# Side-chain changes in a minibinder against Ferrimonas FliL

The binder covered a surface of the flagellar protein FliL from Ferrimonas made up of a patch of β-strands and a neighbouring loop that leads into a helix. All structures and outcomes described here were computed, and none has been tested experimentally.

Target sequence: MHSQGSNRKQLTRSLVILAAVAGGSYWAGTQTAQWWQQDDQRTAMTPAAHFHKLDRFVISIPGEQYQHYVQLELAIKSESAEFSDVLTQAEPLVRNGLMHLFSKKHYEELSQLQDLNGLQNEVKVLLADTLQRNGYPNQIDEVLFTRLVVQ

Starting binder, 84 residues: SEEEEIEARYAFMQIVSDMNRFRGQIRRSDPEGAREVQRLIDETIPAALEAIDAEDPERLFRVVEEARRRLRGIKRAVAARAAA

The predicted pose of the binder on its target:
Amino acid sequence: MHSQGSNRKQLTRSLVILAAVAGGSYWAGTQTAQWWQQDDQRTAMTPAAHFHKLDRFVISIPGEQYQHYVQLELAIKSESAEFSDVLTQAEPLVRNGLMHLFSKKHYEELSQLQDLNGLQNEVKVLLADTLQRNGYPNQIDEVLFTRLVVQ
Amino acid sequence: SEEEEIEARYAFMQIVSDMNRFRGQIRRSDPEGAREVQRLIDETIPAALEAIDAEDPERLFRVVEEARRRLRGIKRAVAARAAA
């Protein structure tokens, strides 16, 4: 009825991707916290994994009438506990690569993302290439988006 | 823990992506199914955001599991209609 209804729809769309992403194919059929406890048991049966969070990136992407902003947070899954030092040193290169990759994406593709794994793989390839070309070790097992908000 | 929070947020991102993809796949062939998926999305996101704001990964996992269960039900109904 009133303008507030329109604002709620806009806010709902803006909030769609505040969510975080972690850990490969964690999902398996439990209705309780026992499922994530099971995953901890599975992890104990495999080599230790470390998650390295990167600071939030804000990336401007072109729009027809306005620029849109993408807030991206991601974690890197690695067997190396020390990989965060590499990521910190390489931060400007990572940031530049991410800005370039995302500037080529369409707003609608990101706001209603259907292929999260594909986009994560694109980023993984980008970061691996960036690190190797600049003399850094590539110790990335997985790239996991923990926030993707398009405004 | 930080690892639990990361894993819960990943699970949430994954289920939303799965819902978006399935809705797109059936939009023409089963528009009622697509509307059911849209309603599920509209209900899941606010509940997930509350769990995220509370920094409660166990609660977030429960929201994700419920969404997954409901999505499986919608997929079964869609598959049954397509086979008829």
């Amino acid at each position: 009825m009133h303008s507030q209804g329109s604002n709620r729809k806009q806010l709902t769309r803006s909030l769609v991707i505040l969510a975080a992403v972690a850990g490969g194919s964690y999902w398996a059929g439990t209705q309780t916290a026992q499922w994530w406890q099971q995953d901890d048991q599975r992890t104990a049966m495999t080599p230790a994994a470390h998650f390295h969070k990167l600071d939030r990136f804000v990336i401007s992407i072109p729009g027809e009438q306005y620029q849109h902003y993408v807030q991206l947070e991601l974690a890197i899954k690695s067997e190396s506990a020390e990989f965060s030092d590499v990521l910190t040193q390489a931060e400007p290169l990572v940031r530049n690569g991410l800005m370039h990759l995302f500037s080529k994406k369409h707003y609608e593709e990101l706001s209603q993302l259907q292929d999260l794994n594909g986009l994560q793989n694109e980023v993984k390839v980008l970061l691996a290439d960036t690190l190797q070309r600049n003399g850094y070790p590539n110790q990335i097992d997985e790239v996991l988006f923990t926030r993707l908000v398009v405004q | 823990s930080e690892e639990e929070e990361i894993e819960a947020r990943y699970a949430f991102m994954q289920i939303v992506s799965d819902m978006n993809r399935f809705r797109g796949q059936i939009r023409r062939s089963d528009p009622e199914g697509a509307r059911e998926v849209q309603r599920l999305i509209d209900e899941t996101i606010p509940a997930a955001l509350e769990a995220i704001d509370a920094e409660d990964p166990e609660r977030l996992f429960r929201v994700v599991e419920e969404a997954r269960r409901r999505l499986r039900g919608i997929k079964r109904a869609v598959a049954a209609r397509a086979a008829a």

The starting design met the target through its first helix. Binder residues Glu3, Ile6 and Tyr10 lay on the strands, Met13 reached target Val21 and Leu116, and binder Ser17, Asn20, Arg21 and Arg23 formed hydrogen bonds along the target segment from Gln112 to Leu116. Each trial changed the best binder so far, termed the incumbent.

## Trial 1: E7Q

When changed by E7Q, the binder was predicted to bind more strongly. Glu7 had only grazed target Phe51, whereas Gln7 packed against the ring in a shifted pose. A neutral amide is probably easier to lay on an aromatic surface than a strongly hydrated carboxylate. This variant became the incumbent.

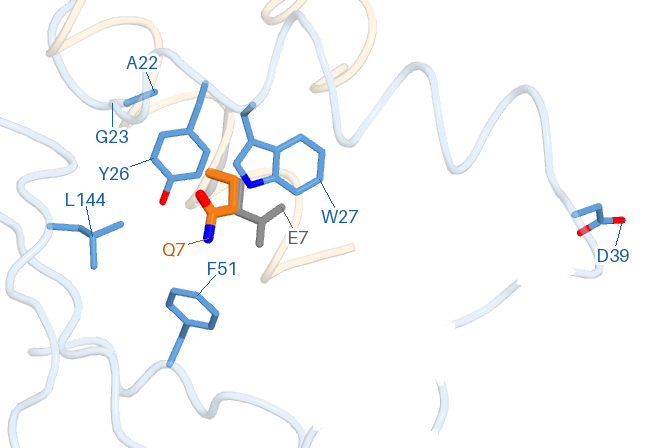
E7Q, with the old side chain in gray, the new one in orange and target residues, including Trp27, Phe51 and Leu144, in blue. Each close-up shows one of several predicted models, with close polar atoms joined by dashes; some don't hold up in repeat predictions, and the text doesn't count them.

## Trial 2: R68Q

Relative to the incumbent, R68Q left the modelled interaction about as strong. In the binder's third helix, Arg68 had brushed target Tyr26, and Gln68 brushed target Thr32 after the pose moved. Neither marginal contact appeared to contribute much, and Arg68 was retained.

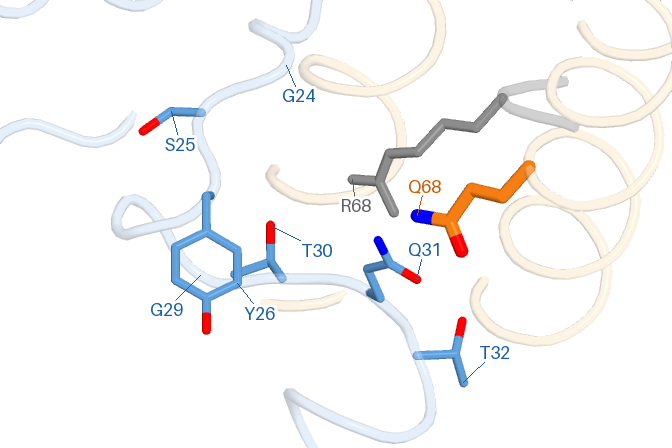
R68Q beside target Tyr26, Thr30 and Thr32.

## Trial 3: R23T

Predicted affinity following R23T turned out lower. Arg23 had hydrogen-bonded to target Gln112, but the shorter threonine found no lasting partner. The pose shifted, and binder Gln14 and Asn20 lost their packing on target Leu116 and Gln112, respectively. The hold on the loop seemed to depend partly on the Gln112 bond in this design, and the change was discarded.

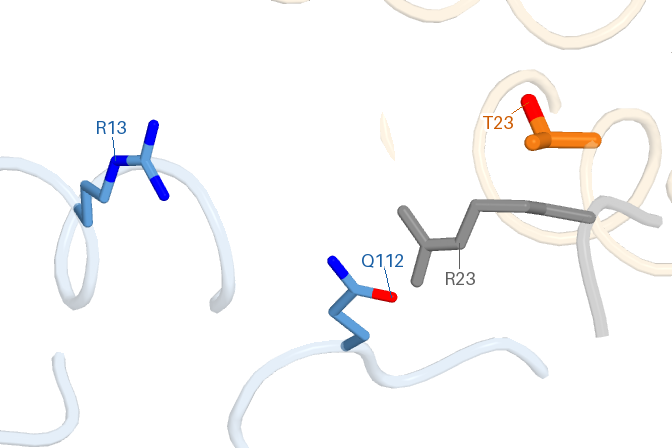
R23T with target Arg13 and Gln112.

## Trial 4: S17Q

With S17Q, the binder was expected to bind far less strongly. Ser17 had hydrogen-bonded to the backbone of target Gln114 and Leu116, and the variant could not be placed reliably. A serine hydroxyl reaches a backbone only at close range, so the longer glutamine probably did not fit. Ser17 stayed.

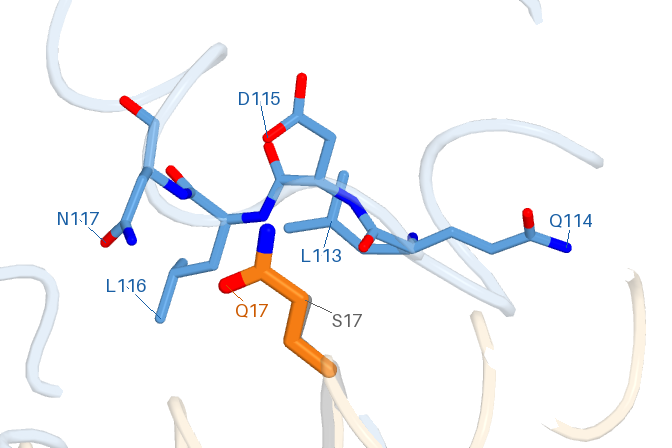
S17Q laid onto the earlier design's pose, with target residues Leu113 to Asn117.

## Trial 5: Q14N

Compared with the incumbent, Q14N made the predicted interaction much weaker. Gln14 had rested on target Leu116, while the asparagine variant had no well-defined binding mode. Asparagine keeps the amide but is one methylene shorter, and it is less suited to helices. Either difference could have mattered, and Gln14 was kept.

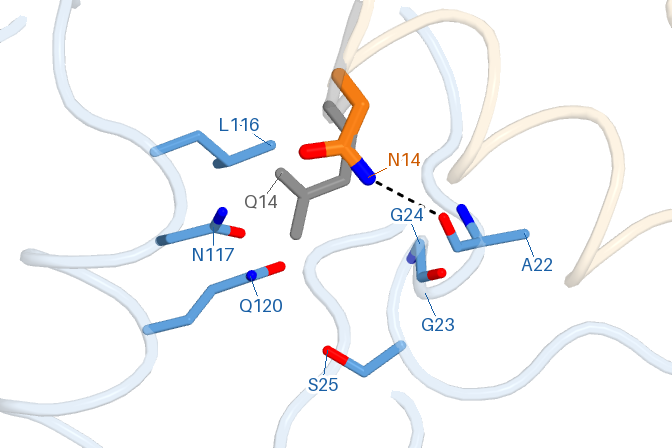
Q14N near target Leu116, Asn117 and Gln120.

## Trial 6: I41K

Computed affinity following I41K was much higher. Ile41, in the binder's second helix, had made no persistent target contact, whereas Lys41 hydrogen-bonded to target Gln112. The pose adjusted, and binder Asn20 gained packing on target Leu113. A long, flexible donor probably let a second helix help secure the loop. The variant became the incumbent.

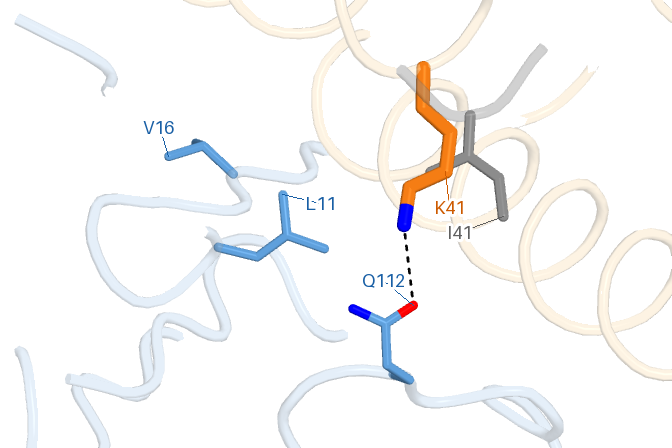
I41K with target Leu11, Val16 and Gln112.

## Trial 7: R23K

Changed by R23K, the binder was predicted to bind about as strongly. In the incumbent, Arg23 no longer held a stable target contact, and lysine made none either. The pose moved and binder Arg72 settled on target Trp27, without evident benefit. The incumbent stood.

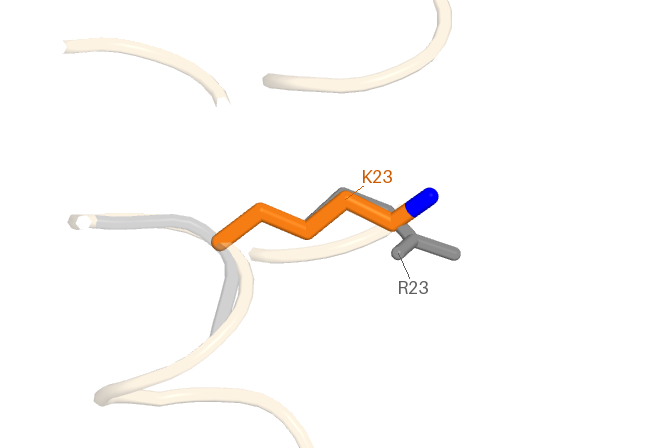
R23K, with the old binder laid onto the new pose and no target residue near enough to draw.

## Trial 8: I45V

Relative to the incumbent, I45V made the modelled interaction neither clearly stronger nor weaker. The pose shifted, but neither residue at this second-helix position engaged the target consistently. Removing one methylene there appeared to cost little, and the change was not carried forward.

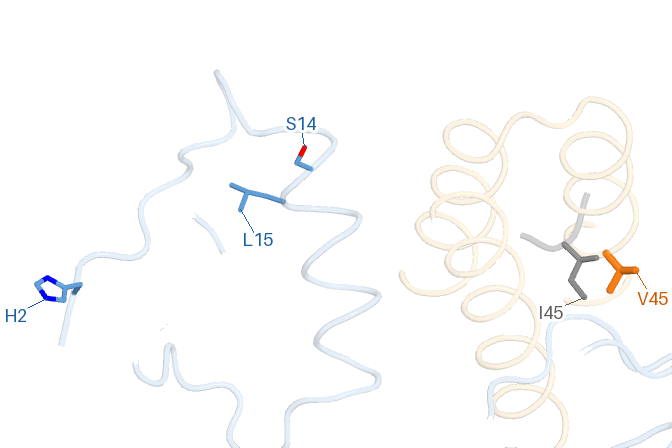
I45V with target His2, Ser14 and Leu15.

## Trial 9: I6E

Predicted affinity after I6E was far lower. Ile6 had packed on target Phe51, Lys53 and Ala75, and no dependable pose emerged with glutamate. Despite the nearby lysine, this strand patch is largely nonpolar, and burying a carboxylate on it was probably costly. Ile6 was retained.

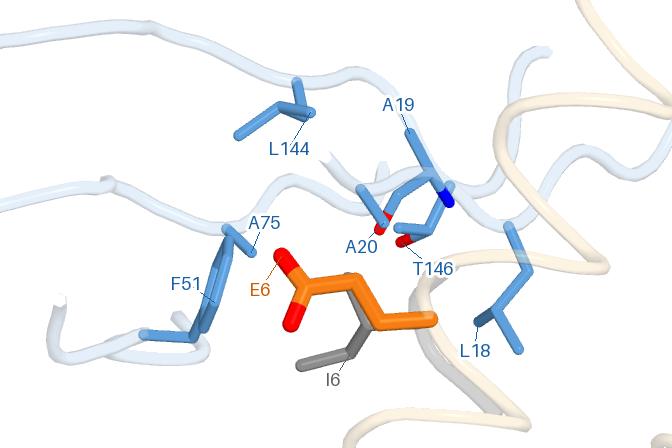
I6E laid onto the earlier design's pose, near target Phe51, Ala75, Leu144 and Thr146.

## Trial 10: A8E

With A8E, the binder was expected to bind roughly as strongly as before. Ala8 had no regular partner, while Glu8 formed a salt bridge with target Arg13 in an altered pose. Exposed ion pairs compete with water and often yield little, which may have been the case here. The incumbent was unchanged.

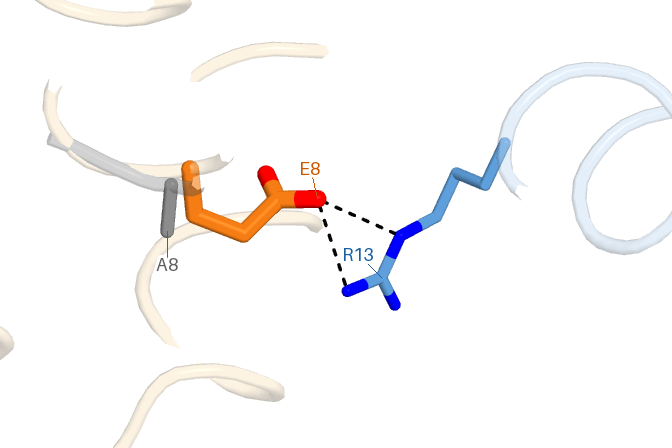
A8E and target Arg13, with the old binder laid onto the new pose.

## Trial 11: R9M

Against the incumbent, R9M made the computed interaction far weaker. Arg9 had formed a salt bridge with target Glu73 and packed on target Thr146, and the variant's placement was uncertain. Methionine can mimic the aliphatic stem of arginine but not its charge, suggesting that this ion pair helped position the helix. The change was rejected.

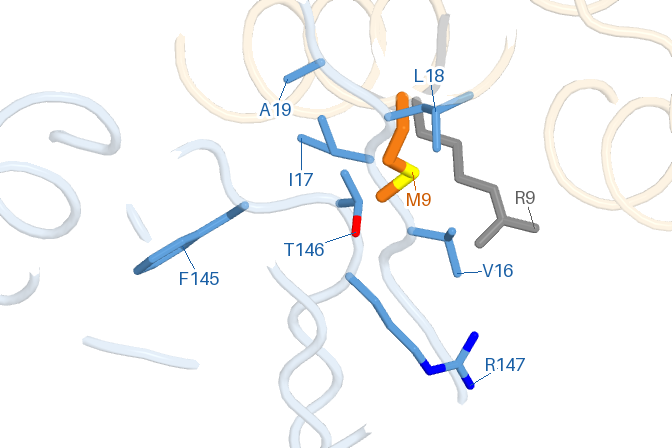
R9M laid onto the earlier design's pose, near target Phe145, Thr146 and Arg147.

## Trial 12: R23Q

Modelled affinity following R23Q was essentially unchanged. The pose moved, but neither arginine nor glutamine kept a target contact. Together with R23K, this suggested that position 23 needed no particular charge once binder Lys41 was bonded to target Gln112. The incumbent was kept.

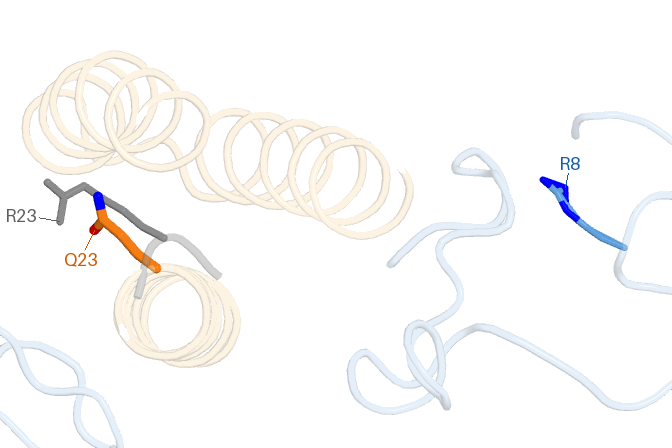
R23Q with target Arg8.

## Trial 13: Q7L/R23K

When changed by Q7L/R23K, the binder was predicted to bind more strongly. In the incumbent, Gln7 only skimmed target Trp35, whereas Leu7 packed on target Trp27 and Phe51 in a shifted pose. Position 23 still lacked a lasting contact. Because R23K alone had been neutral on the same incumbent, the gain most likely came from setting a nonpolar leucine against aromatic rings. Both changes were carried forward.

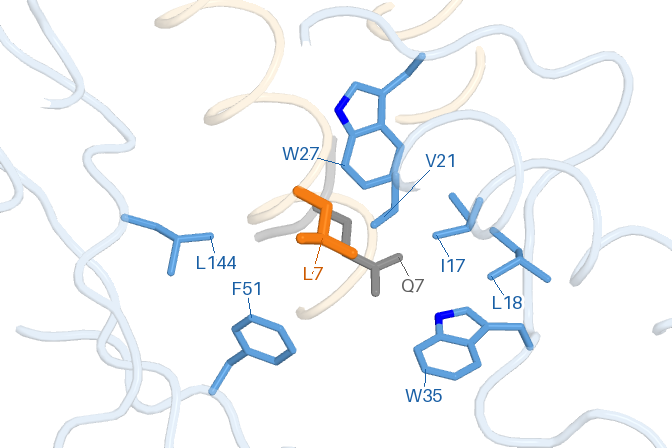
Q7L among target Trp27, Trp35, Phe51 and Leu144.

## Trial 14: R21H/V64Y

Relative to the incumbent, R21H/V64Y weakened the predicted interaction. His21 kept the packing of Arg21 on target Gln114 but lost its hydrogen bond to that residue's backbone. Position 64, in the third helix, had no stable target contact before or after. The pose shifted, and binder Gln14 gained a hydrogen bond to target Asn117. The lost backbone bond was a plausible cause, but the two changes were not separated. Neither was kept.

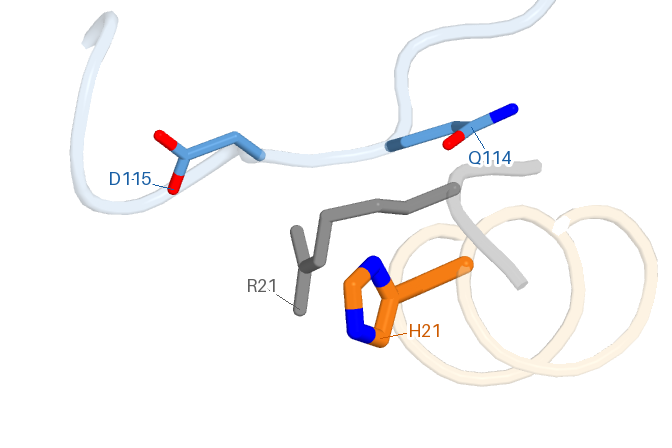
R21H beside target Gln114 and Asp115.

## Trial 15: Y10S

Computed affinity following Y10S turned out higher. Tyr10 had packed on target Leu144, whereas Ser10 made only glancing contact with target Leu144, Phe145 and Thr146. These contacts alone did not explain the gain, although the shift in pose may have seated the helix better on the strand. The variant became the incumbent.

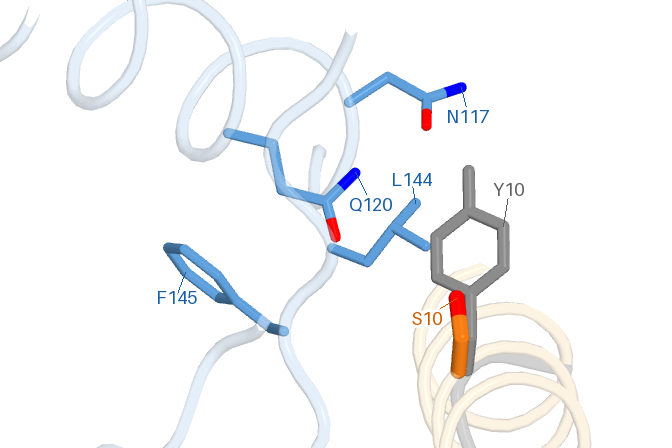
Y10S with target Asn117, Gln120, Leu144 and Phe145.

## Trial 16: S10E

With S10E, the binder was expected to bind far less strongly. Ser10 had sat lightly over target residues Leu144 to Thr146, and the glutamate variant gave no trustworthy pose. A longer, charged side chain was probably hard to accommodate against this mostly nonpolar stretch. Ser10 was retained.

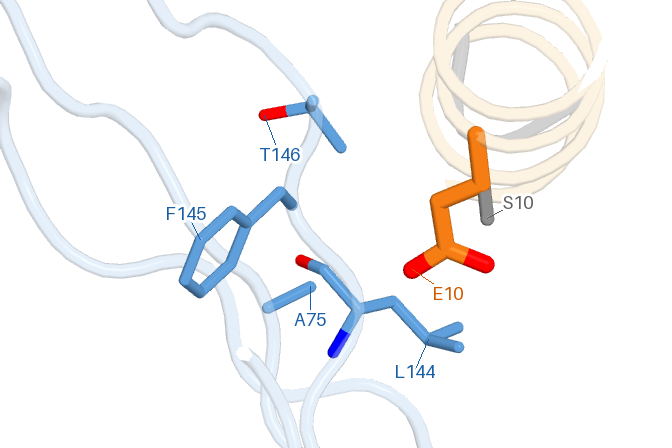
S10E laid onto the earlier design's pose, with target Ala75, Leu144, Phe145 and Thr146.

## Trial 17: S10M

Compared with the incumbent, S10M made the modelled interaction much weaker. Replacing serine's light contact with the same strand again left the binder without a defined position. Methionine is neutral, so crowding seemed a likelier common cause than charge. Size could not be the whole explanation, since tyrosine had been accommodated in a different pose. The change was discarded.

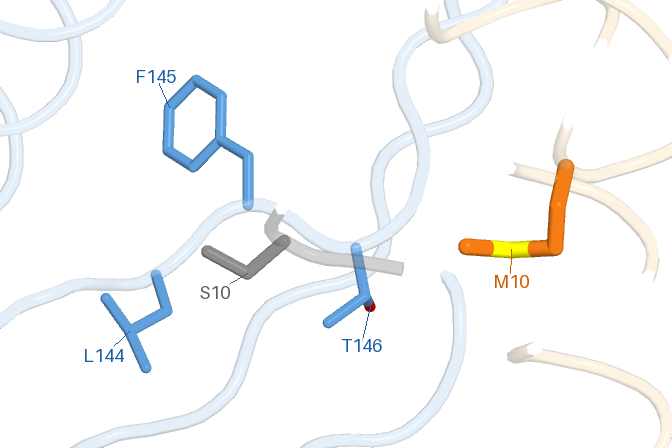
S10M laid onto the earlier design's pose, with target Leu144, Phe145 and Thr146.

## Trial 18: M13F

Predicted affinity after M13F was lower. Met13 had packed on target Leu116 and on the strand from Phe145 to Leu148, but Phe13 kept only Thr146, Arg147 and Leu148. In the shifted pose, binder Ile6 gained packing on target Thr146, and binder Ser17 a hydrogen bond to the backbone of target Asp115. The rigid ring apparently bridged helix and strand less well than flexible methionine, which was kept.

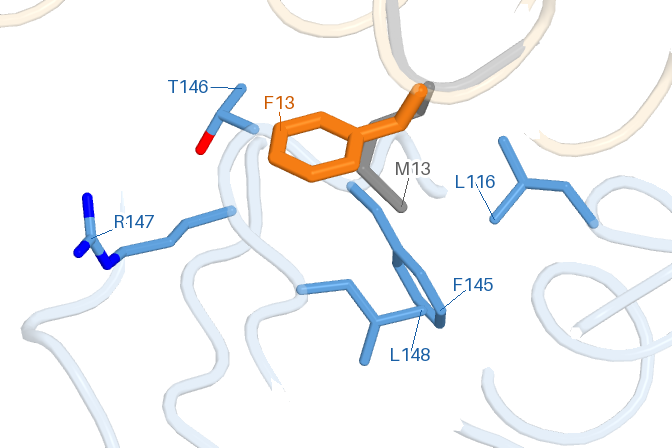
M13F with target Leu116 and Phe145 to Leu148, the old binder laid onto the new pose.

## Trial 19: I6E

Changed by I6E, the binder now carrying Leu7 and Ser10 was predicted to bind far less strongly. Ile6 had rested on target Phe51 and Ala75, and the variant could not be positioned with confidence. As in trial 9, this nonpolar patch appeared not to tolerate a carboxylate. Ile6 stayed.

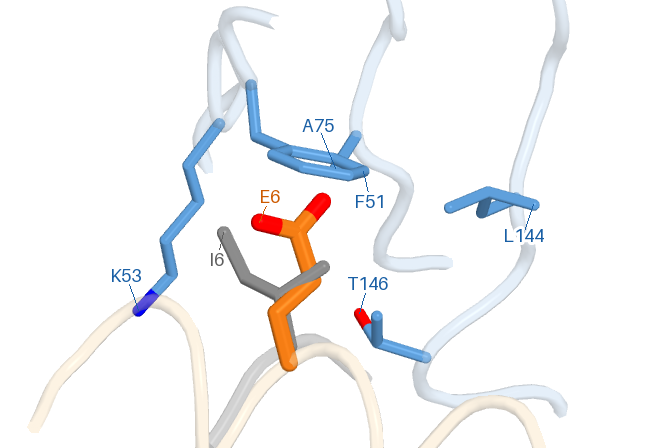
I6E laid onto the earlier design's pose, near target Phe51, Lys53 and Ala75.

## The E7L/Y10S/R23K/I41K design

The best design overall was the variant from trial 15. It had a confidently modelled interface and was predicted to bind far more strongly than the starting binder.

Final sequence: SEEEEILARSAFMQIVSDMNRFKGQIRRSDPEGAREVQRLKDETIPAALEAIDAEDPERLFRVVEEARRRLRGIKRAVAARAAA

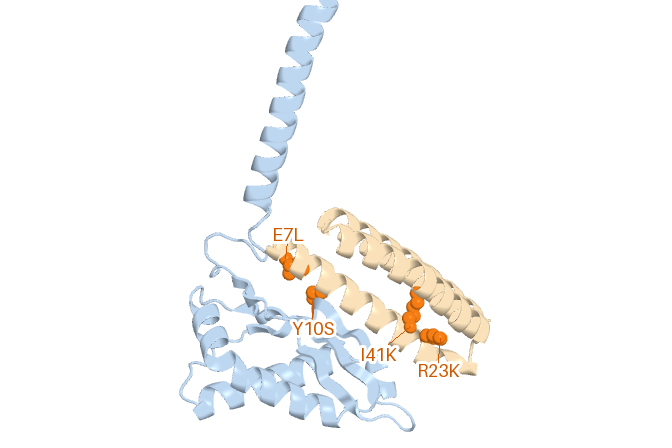
The whole final complex, with the target in pale blue, the binder in pale orange and side chains that differ from the start as orange spheres.

## What the predictions favored

On the target's strands, the predictions favored a helix with aliphatic side chains at positions 6 and 7. Binder Ile6 covered target Phe51 and Ala75, and binder Leu7 and Glu3 added packing on Phe51. They also favored arginine at position 9 to pair with target Glu73, a small serine at position 10, and a flexible methionine at position 13 to span target Leu116 and Phe145 to Leu148.

Along the target's loop and helix, the preferred binder residues were polar and of suitable reach. Gln14 lay on target Leu116, while Ser17, Asn20 and Arg21 hydrogen-bonded to the target backbone. Lys41 reached target Gln112 from the second helix, and with it present, position 23 accepted arginine, lysine or glutamine.

The predictions argued against glutamate at position 6, glutamate or methionine at 10, loss of the charge at 9, phenylalanine at 13, a shorter amide at 14 and a longer side chain at 17. They also disfavored the R21H/V64Y pair and leaving target Gln112 without a hydrogen-bond partner. The changes tried at peripheral positions 8, 45 and 68 made little predicted difference, even when one added a salt bridge.